# Reading an antibody's interface with an aspartyl protease

The starting design is an antibody Fv that sits on an aspartyl protease from Cyanobacteriota, mainly through two heavy-chain loops. All structures and outcomes here are computed, not measured.

Target sequence: MINGYFGSEGELFFEIDLIAADGSIITVDALLDTGFTDWLAMNIQDAESLNWSFEGEREMKTARGTANFNLYRGSISFEGEPLNIPVLVGEDISEILIGLPWLERWRLVVDKPANLLTLGS

Starting design: VH: QVQLVQSGAEVKKPGASVKVSCKAFGYTFLDYVIHWVRQAPGQGLEWVGWINALLIQIRYAQKFQGRVTMTRDTSISTAYMELSRLRSDDTAVYYCARAKRSRKRILDSWGQGTMVTVSS VL: DIQMTQSPSSVSASVGDRVTIACQASQYVSSKVNWYQQRPGKAPQLLIYAASTLQSGVPSRFSGSGSGTDFTLTINSLQPEDFATYYCQQGFSSPSTFGGGTKLEIK

This is the structural model for those sequences.
Amino acid sequence: MINGYFGSEGELFFEIDLIAADGSIITVDALLDTGFTDWLAMNIQDAESLNWSFEGEREMKTARGTANFNLYRGSISFEGEPLNIPVLVGEDISEILIGLPWLERWRLVVDKPANLLTLGS
Amino acid sequence: QVQLVQSGAEVKKPGASVKVSCKAFGYTFLDYVIHWVRQAPGQGLEWVGWINALLIQIRYAQKFQGRVTMTRDTSISTAYMELSRLRSDDTAVYYCARAKRSRKRILDSWGQGTMVTVSS
Amino acid sequence: DIQMTQSPSSVSASVGDRVTIACQASQYVSSKVNWYQQRPGKAPQLLIYAASTLQSGVPSRFSGSGSGTDFTLTINSLQPEDFATYYCQQGFSSPSTFGGGTKLEIK
């Protein structure tokens, strides 16, 4: 279980470990977005800096219609568990986003009045 | 030999901005995160924020949101912190410190500090 | 934010003494507490990370312990160069926060 923090607008931030292609660990702050239906999204510069492999494009429906995203294969580690995951990558993404698949595995607790934010087992 | 060398002391008036530099020597700059920590005279340590050298990720302490900007130039292994709209209570020594990108909260080497004095 | 409370705020001791400094986190931080030494007029230096692991080059008279919320730094057989201010820091969550410091003075 890890503690997160609330951003200035009430955003849900958590520290997660990314595993670069060379096996090195990079710890980043990720924005948890409950409206995001995939594991991870990031800027293409970051995916390339991690030397993650491009796997193709994927079409997704958004609130504004259909959009195409580049799909990469990436790796994370959380609570000591390494996972290979699909990663949505674009030039317009300014945050590292994590989505609903995280909540299928780990419990999210959000209690802003108590200043409590946790993710994990 | 690992060394972080900061720019010299600054004297500023309220409302001005200051930009402090931190040049890294003796290690691979991209393998580390740079933190900025300040210490007011006679006071303890206060975290200002960090910047990732490899990735485009930056975090600021909430107290400094909107007034601080952190940048880095990887071609010269240098990190920068700019603080705007200075007030007298920003008078402090500003330190840069490095942390391994896999353990980004362990500050294993520190710069010498840069005194910033804000006086009317 | 996780508050780190150090005690005592200052301590007077003699060369050769054993000194213990306490640090308490306002909430669970696992073993992710680091300790720093700051000599007068100098930048802080890392002594201990992950509660109990000595940084390379740190004398074995320094030791750390603790887990959860309660942490201690112990200095055995105090030396003249150990008179400094000591800070704990939690590295468990963001923002990273420091204790208020403990000034160790010569008696």

Binder residues carry H: or L: for the heavy or light chain, and target residues have no prefix. Numbering is sequential along each chain.

CDR-H2 rests against the target's helical residues Q45, D46, S49 and L50. CDR-H3 follows the strand from S24 to D29 and reaches E15, while CDR-L3 touches N3 and Y5. This design is our first running best.

## L to D at position H:55, F to M at position L:92

H:L55 nestles against I26, D46 and L50, and L:F92 touches N3. True or false: these substitutions would cost predicted binding.

Prediction: True, binding weakens. The candidate cannot be placed reliably. Burying a charge beside I26 and L50 may be costly, but either substitution could be responsible.

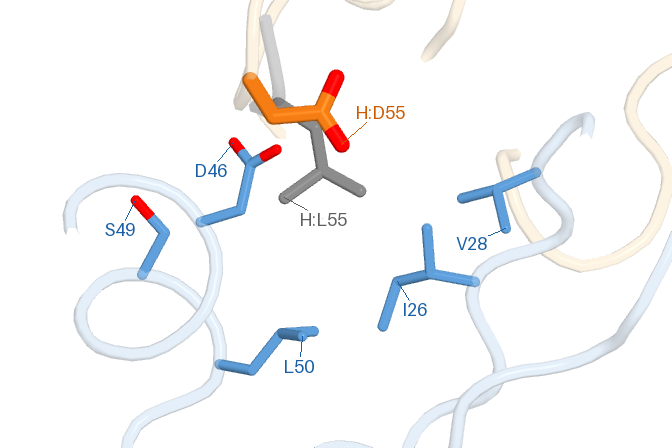
L to D at H:55, overlaid on the earlier pose near I26, D46 and L50, with the old side chain gray, the new orange and target residues blue. Throughout, dashed lines are the polar contacts of just the one model drawn; some don't hold up in repeat predictions, and the text doesn't count them.

## R to Y at position H:105

H:R105 forms a salt bridge with E15. Would tyrosine be expected to bind better or worse than the running best?

Prediction: Far worse. No dependable pose emerges, plausibly because neutral tyrosine cannot replace the charge pair.

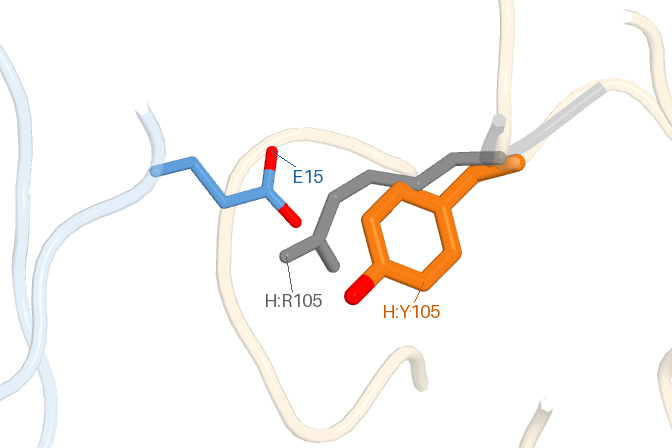
R to Y at H:105 beside E15, overlaid on the earlier pose.

## I to Y at position H:56

H:I56 touches N43 and Q45, and its backbone hydrogen-bonds to D46. If tyrosine were the only difference, would modelled binding remain the same?

Prediction: No, it would fall sharply. The pose is uncertain, but the ring may be too bulky here.

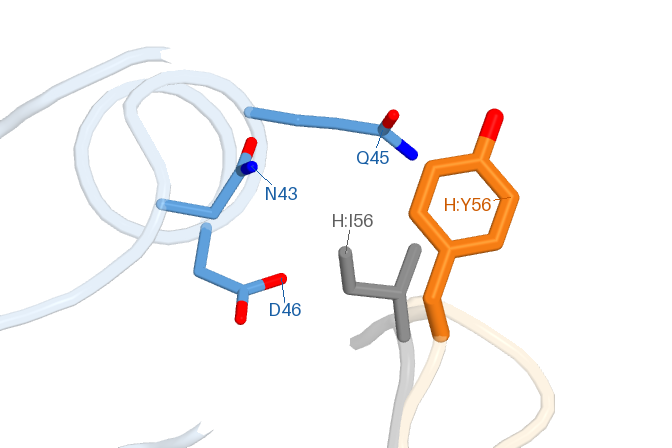
I to Y at H:56, overlaid on the earlier pose near N43, Q45 and D46.

## R to I at position H:101, K to P at position H:104

H:R101 touches I26 and hydrogen-bonds to S24 and the T27 backbone. H:K104 lies against T27 and V28 and forms salt bridges with E15 and D29. Would one anticipate weaker binding?

Prediction: Yes, much weaker. There is no trustworthy pose. Removing two positive charges near acidic residues may hurt, though this candidate cannot separate the substitutions.

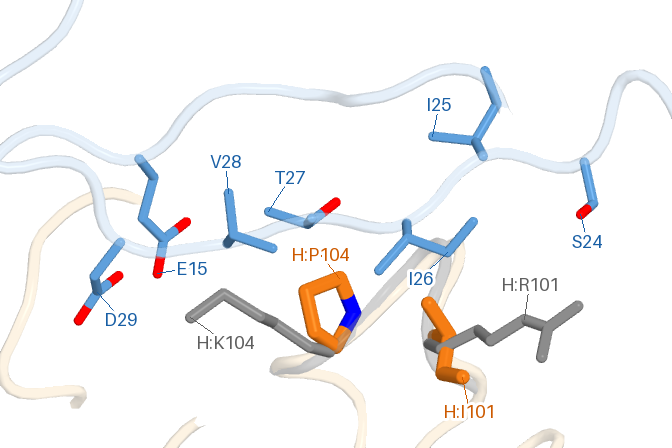
R to I at H:101 and K to P at H:104, overlaid on the earlier pose by E15 and S24 through D29.

## I to T at position H:56

Again we replace the isoleucine lying against N43 and Q45. True or false: threonine would cost predicted binding.

Prediction: False; binding improves greatly, and this becomes the running best. H:T56 keeps the backbone bond to D46 and adds side-chain hydrogen bonds to N43 and D46. A small hydroxyl-bearing residue seems to suit this polar spot better than hydrocarbon or a large ring.

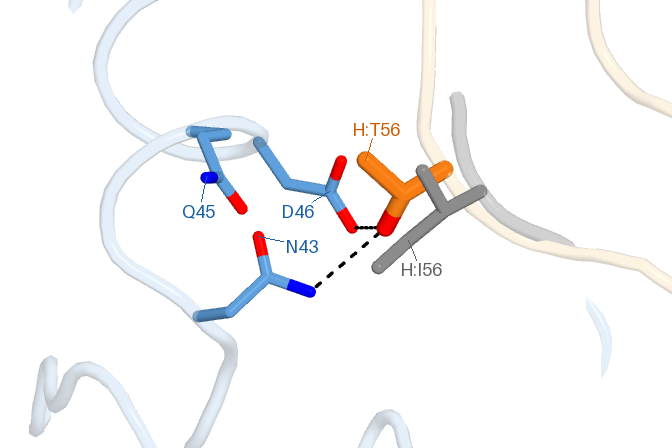
I to T at H:56, with N43, Q45 and D46.

## S to T at position L:93

In the running best, L:S93 touches Y5. Should we expect better or worse binding with threonine?

Prediction: Neither; about the same, so serine stays. The Y5 contact fades, as does the backbone bond from H:R101 to T27, suggesting neither is essential.

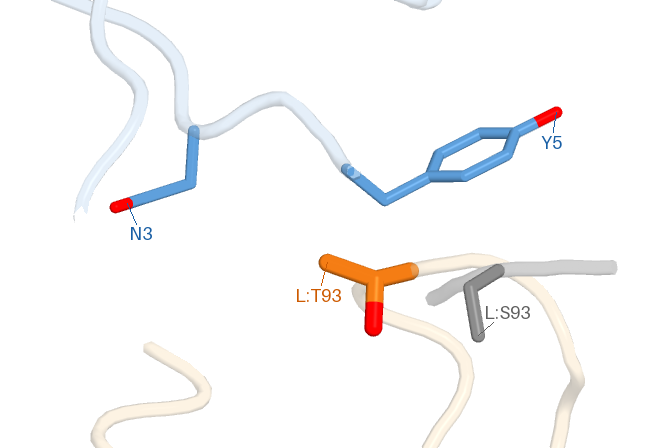
S to T at L:93, with N3 and Y5.

## L to D at position H:54, R to K at position H:103

H:L54 rests on I26 and S49, with a backbone hydrogen bond to S49. H:R103 only grazes T27. With just these differences, would modelled binding hold steady?

Prediction: No, it would drop steeply. The binder sits differently, with the H:D54 backbone bonded to N115 and H:K103 making no lasting contact. Lost leucine packing is a plausible cause, though not an isolated one.

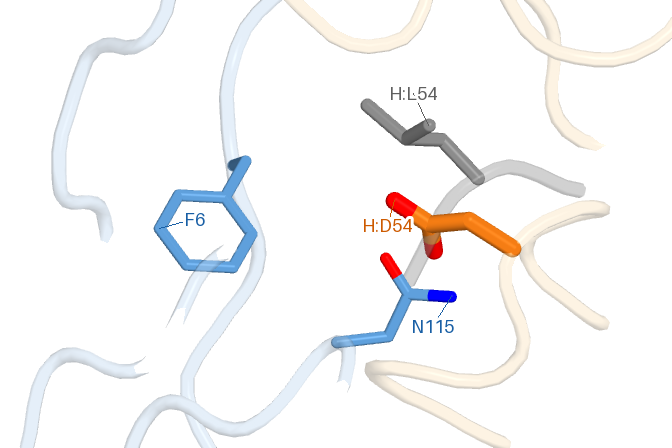
L to D at H:54 near F6 and N115, with the old binder overlaid on the new pose.

## K to P at position H:104, P to W at position L:95

H:K104 pairs with E15 and D29 and touches T27 and V28, while L:P95 has no consistent contact. Would one anticipate weaker binding?

Prediction: No, better binding, and both substitutions enter the running best. H:P104 touches T27, and L:W95 lies against Y5 and F13. L:S94 gains hydrogen bonds to Y5 and D29, and H:S102 gains a backbone bond to T27 as H:R101 loses one. Either aromatic packing or a stiffer loop could account for the gain.

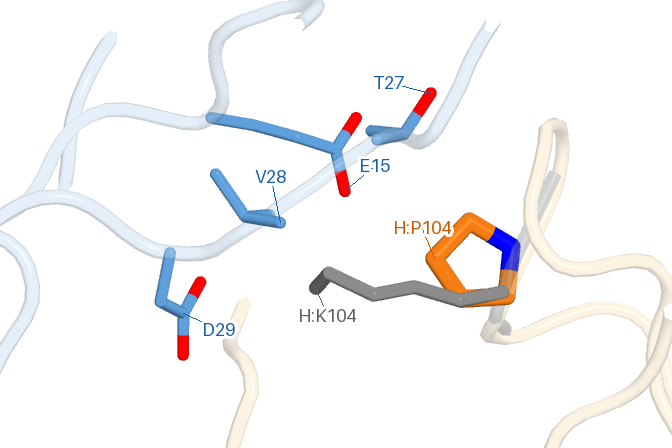
K to P at H:104, with E15, T27, V28 and D29.

## W to P at position L:95

This reversal removes the ring resting on Y5 and F13. True or false: it would cost predicted binding.

Prediction: False; binding is about the same, and the running best keeps tryptophan. The ring's contacts disappear, along with both new L:S94 bonds and a salt bridge from H:R59 to D29. The preceding gain therefore probably comes from H:P104, perhaps through loop shape.

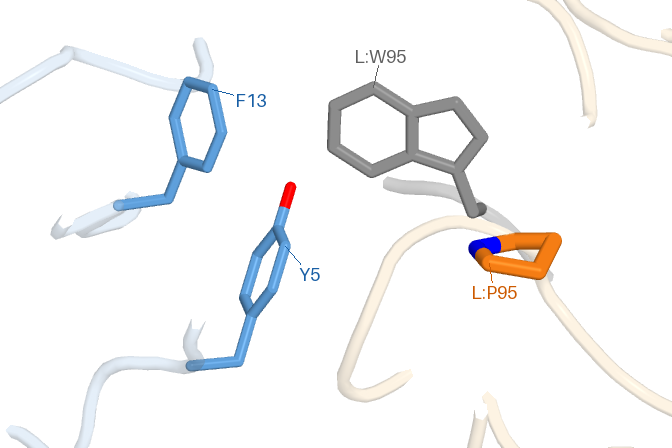
W to P at L:95, with Y5 and F13.

## L to I at position H:55, F to I at position L:92

H:L55 contacts I26, D46 and L50, while L:F92 now covers N3, G4 and Y5. Would two isoleucines be expected to bind better or worse?

Prediction: Far worse. H:I55 touches V28 and D46, leaving I26 and L50, and L:I92 only brushes its partners. Shape apparently matters beyond hydrophobicity, at one site or both.

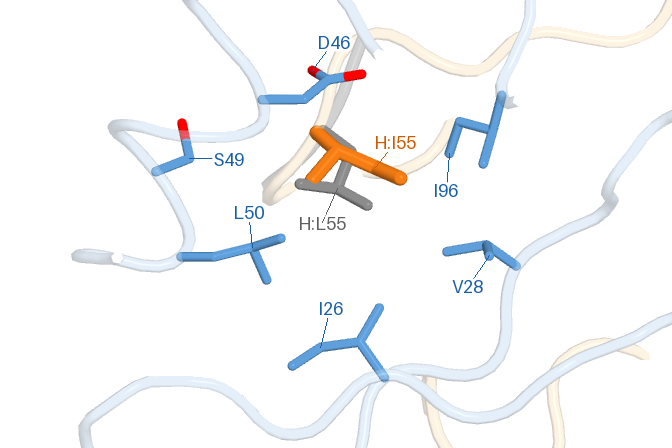
L to I at H:55, with I26, V28, D46 and L50.

## L to P at position H:54, L to Y at position H:55

Together these leucines cover I26, D46, S49 and L50. If nothing else changed, would computed binding stay level?

Prediction: No, it would decrease greatly. No convincing pose is found. Proline may distort the loop, or tyrosine may crowd the helix.

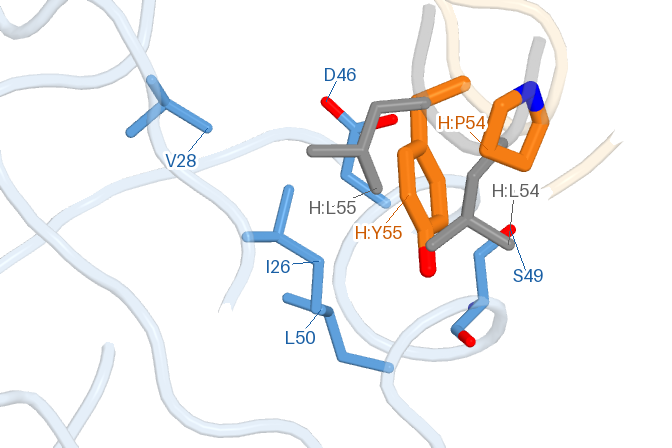
L to P at H:54 and L to Y at H:55, overlaid on the earlier pose near I26, S49 and L50.

## Y to D at position L:28

L:Y28 touches and hydrogen-bonds to N3. Would one anticipate weaker binding with aspartate?

Prediction: No, comparable binding; tyrosine stays. L:D28 makes no steady contact and L:Q27 leaves N115, while H:Q57 settles against D29 and L:S94 against Y5. These CDR-L1 contacts look dispensable.

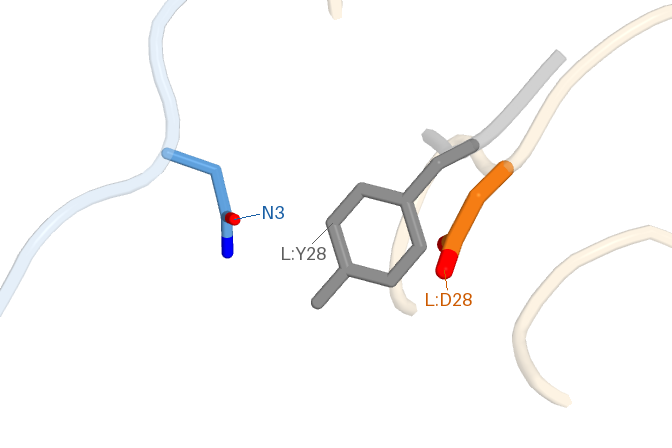
Y to D at L:28, with N3.

## T to R at position H:56

H:T56 hydrogen-bonds to N43 and D46. True or false: arginine would cost predicted binding.

Prediction: True, binding declines. Arginine touches Q45 and keeps the backbone bond to D46, but loses both side-chain bonds. It is probably too long to reproduce threonine's fit.

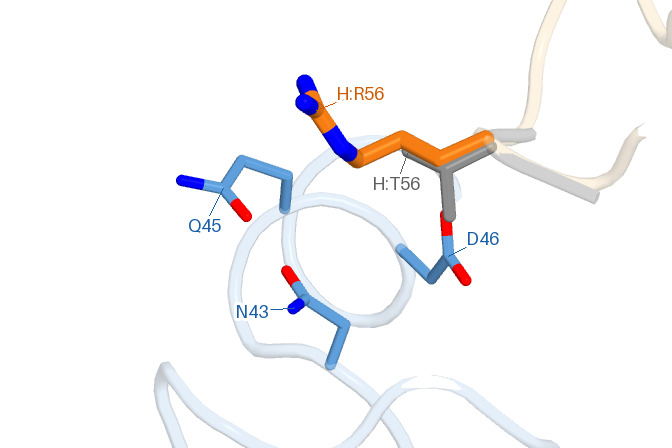
T to R at H:56, with N43, Q45 and D46.

## F to Y at position L:92

L:F92 lies across N3, G4 and Y5. Would adding a hydroxyl make modelled binding better or worse?

Prediction: Worse. Tyrosine keeps those contacts and hydrogen-bonds to the G4 backbone, but L:Y28 loses its bond to N3. The new bond may not repay the cost of stripping water from the hydroxyl.

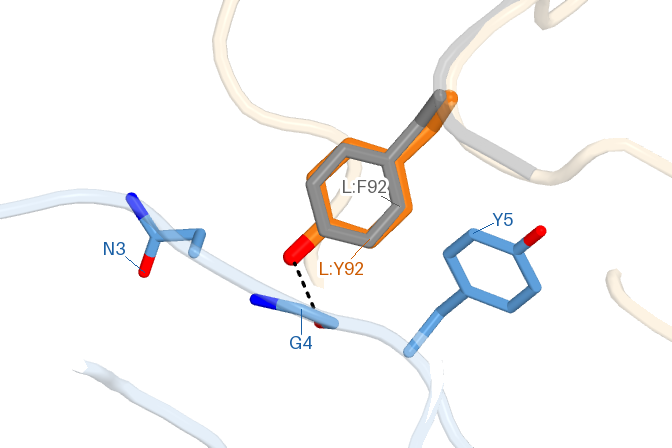
F to Y at L:92, with N3, G4 and Y5.

## L to H at position H:55, S to K at position H:102

H:L55 sits against I26, D46 and L50, and H:S102 makes a backbone bond to T27. With only these differences, would predicted binding be unchanged?

Prediction: No, it would fall a long way. The placement is unreliable. Histidine may be too polar for leucine's site, though lysine could also contribute.

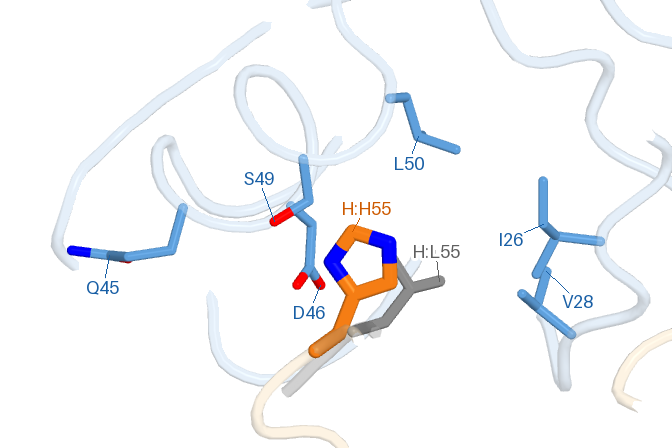
L to H at H:55, overlaid on the earlier pose near I26, D46 and L50.

## Q to R at position H:57

H:Q57 hydrogen-bonds to the D29 backbone. Would one anticipate weaker binding with arginine?

Prediction: No, stronger binding, making this the running best. H:R57 forms a salt bridge with E95, lies against E95 and I96, and hydrogen-bonds to the backbone of target S94. Its length and charge likely let it engage this acidic loop.

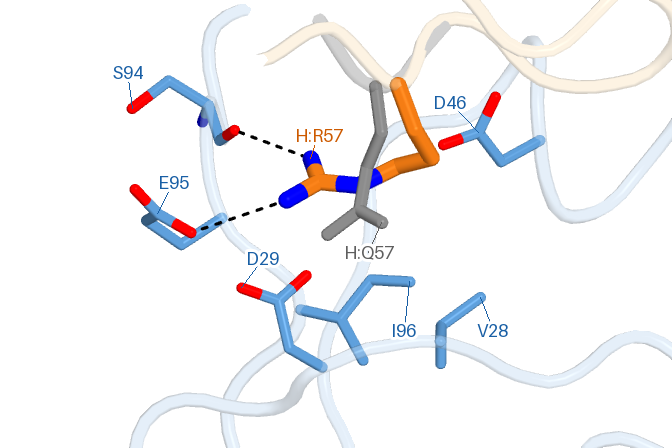
Q to R at H:57, with target D29, S94, E95 and I96.

## S to N at position H:102

H:S102 touches I25 and makes a backbone bond to T27. True or false: asparagine would cost predicted binding.

Prediction: False; binding is about the same, and serine stays. Both contacts persist, perhaps because the backbone does most of the work.

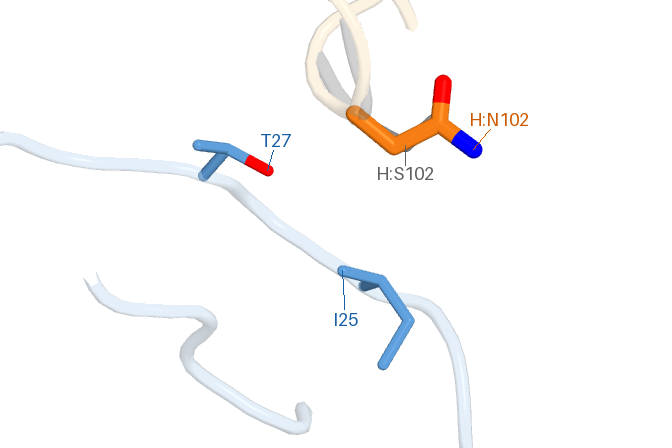
S to N at H:102, with I25 and T27.

## The overall best

The best design carries H:T56, H:R57, H:P104 and L:W95, and is predicted to bind far better than the start, with a confidently modelled interface.

Final design: VH: QVQLVQSGAEVKKPGASVKVSCKAFGYTFLDYVIHWVRQAPGQGLEWVGWINALLTRIRYAQKFQGRVTMTRDTSISTAYMELSRLRSDDTAVYYCARAKRSRPRILDSWGQGTMVTVSS VL: DIQMTQSPSSVSASVGDRVTIACQASQYVSSKVNWYQQRPGKAPQLLIYAASTLQSGVPSRFSGSGSGTDFTLTINSLQPEDFATYYCQQGFSSWSTFGGGTKLEIK

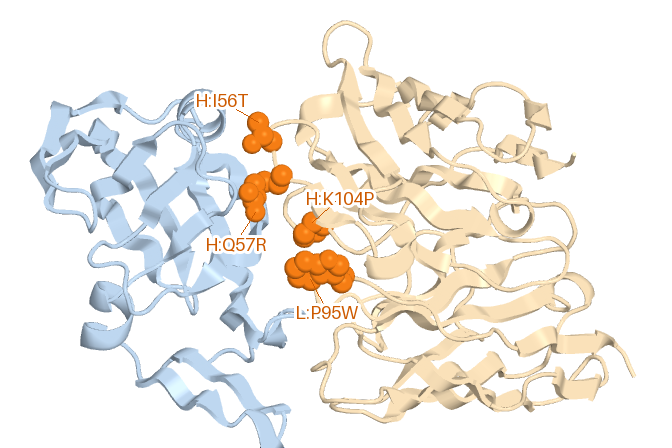
The final complex, with the target pale blue, the binder pale orange and side chains that differ from the start as orange spheres.

## What does this target want from a binder?

The predictions favor a small hydrogen-bonding threonine at H:56 for N43 and D46, arginines at H:57 and H:105 for E95 and E15, and phenylalanine at L:92 over N3 through Y5. Proline appears helpful at H:104, provided H:R101 remains along the strand. Leucines at H:54 and H:55 seem to suit the patch around I26, though their replacements all come paired with other substitutions.

The predictions tolerate the alternatives tried at L:28, L:93 and L:95, and asparagine at H:102. They argue against large residues at H:56, tyrosine at H:105 or L:92, and disturbing the leucine pair.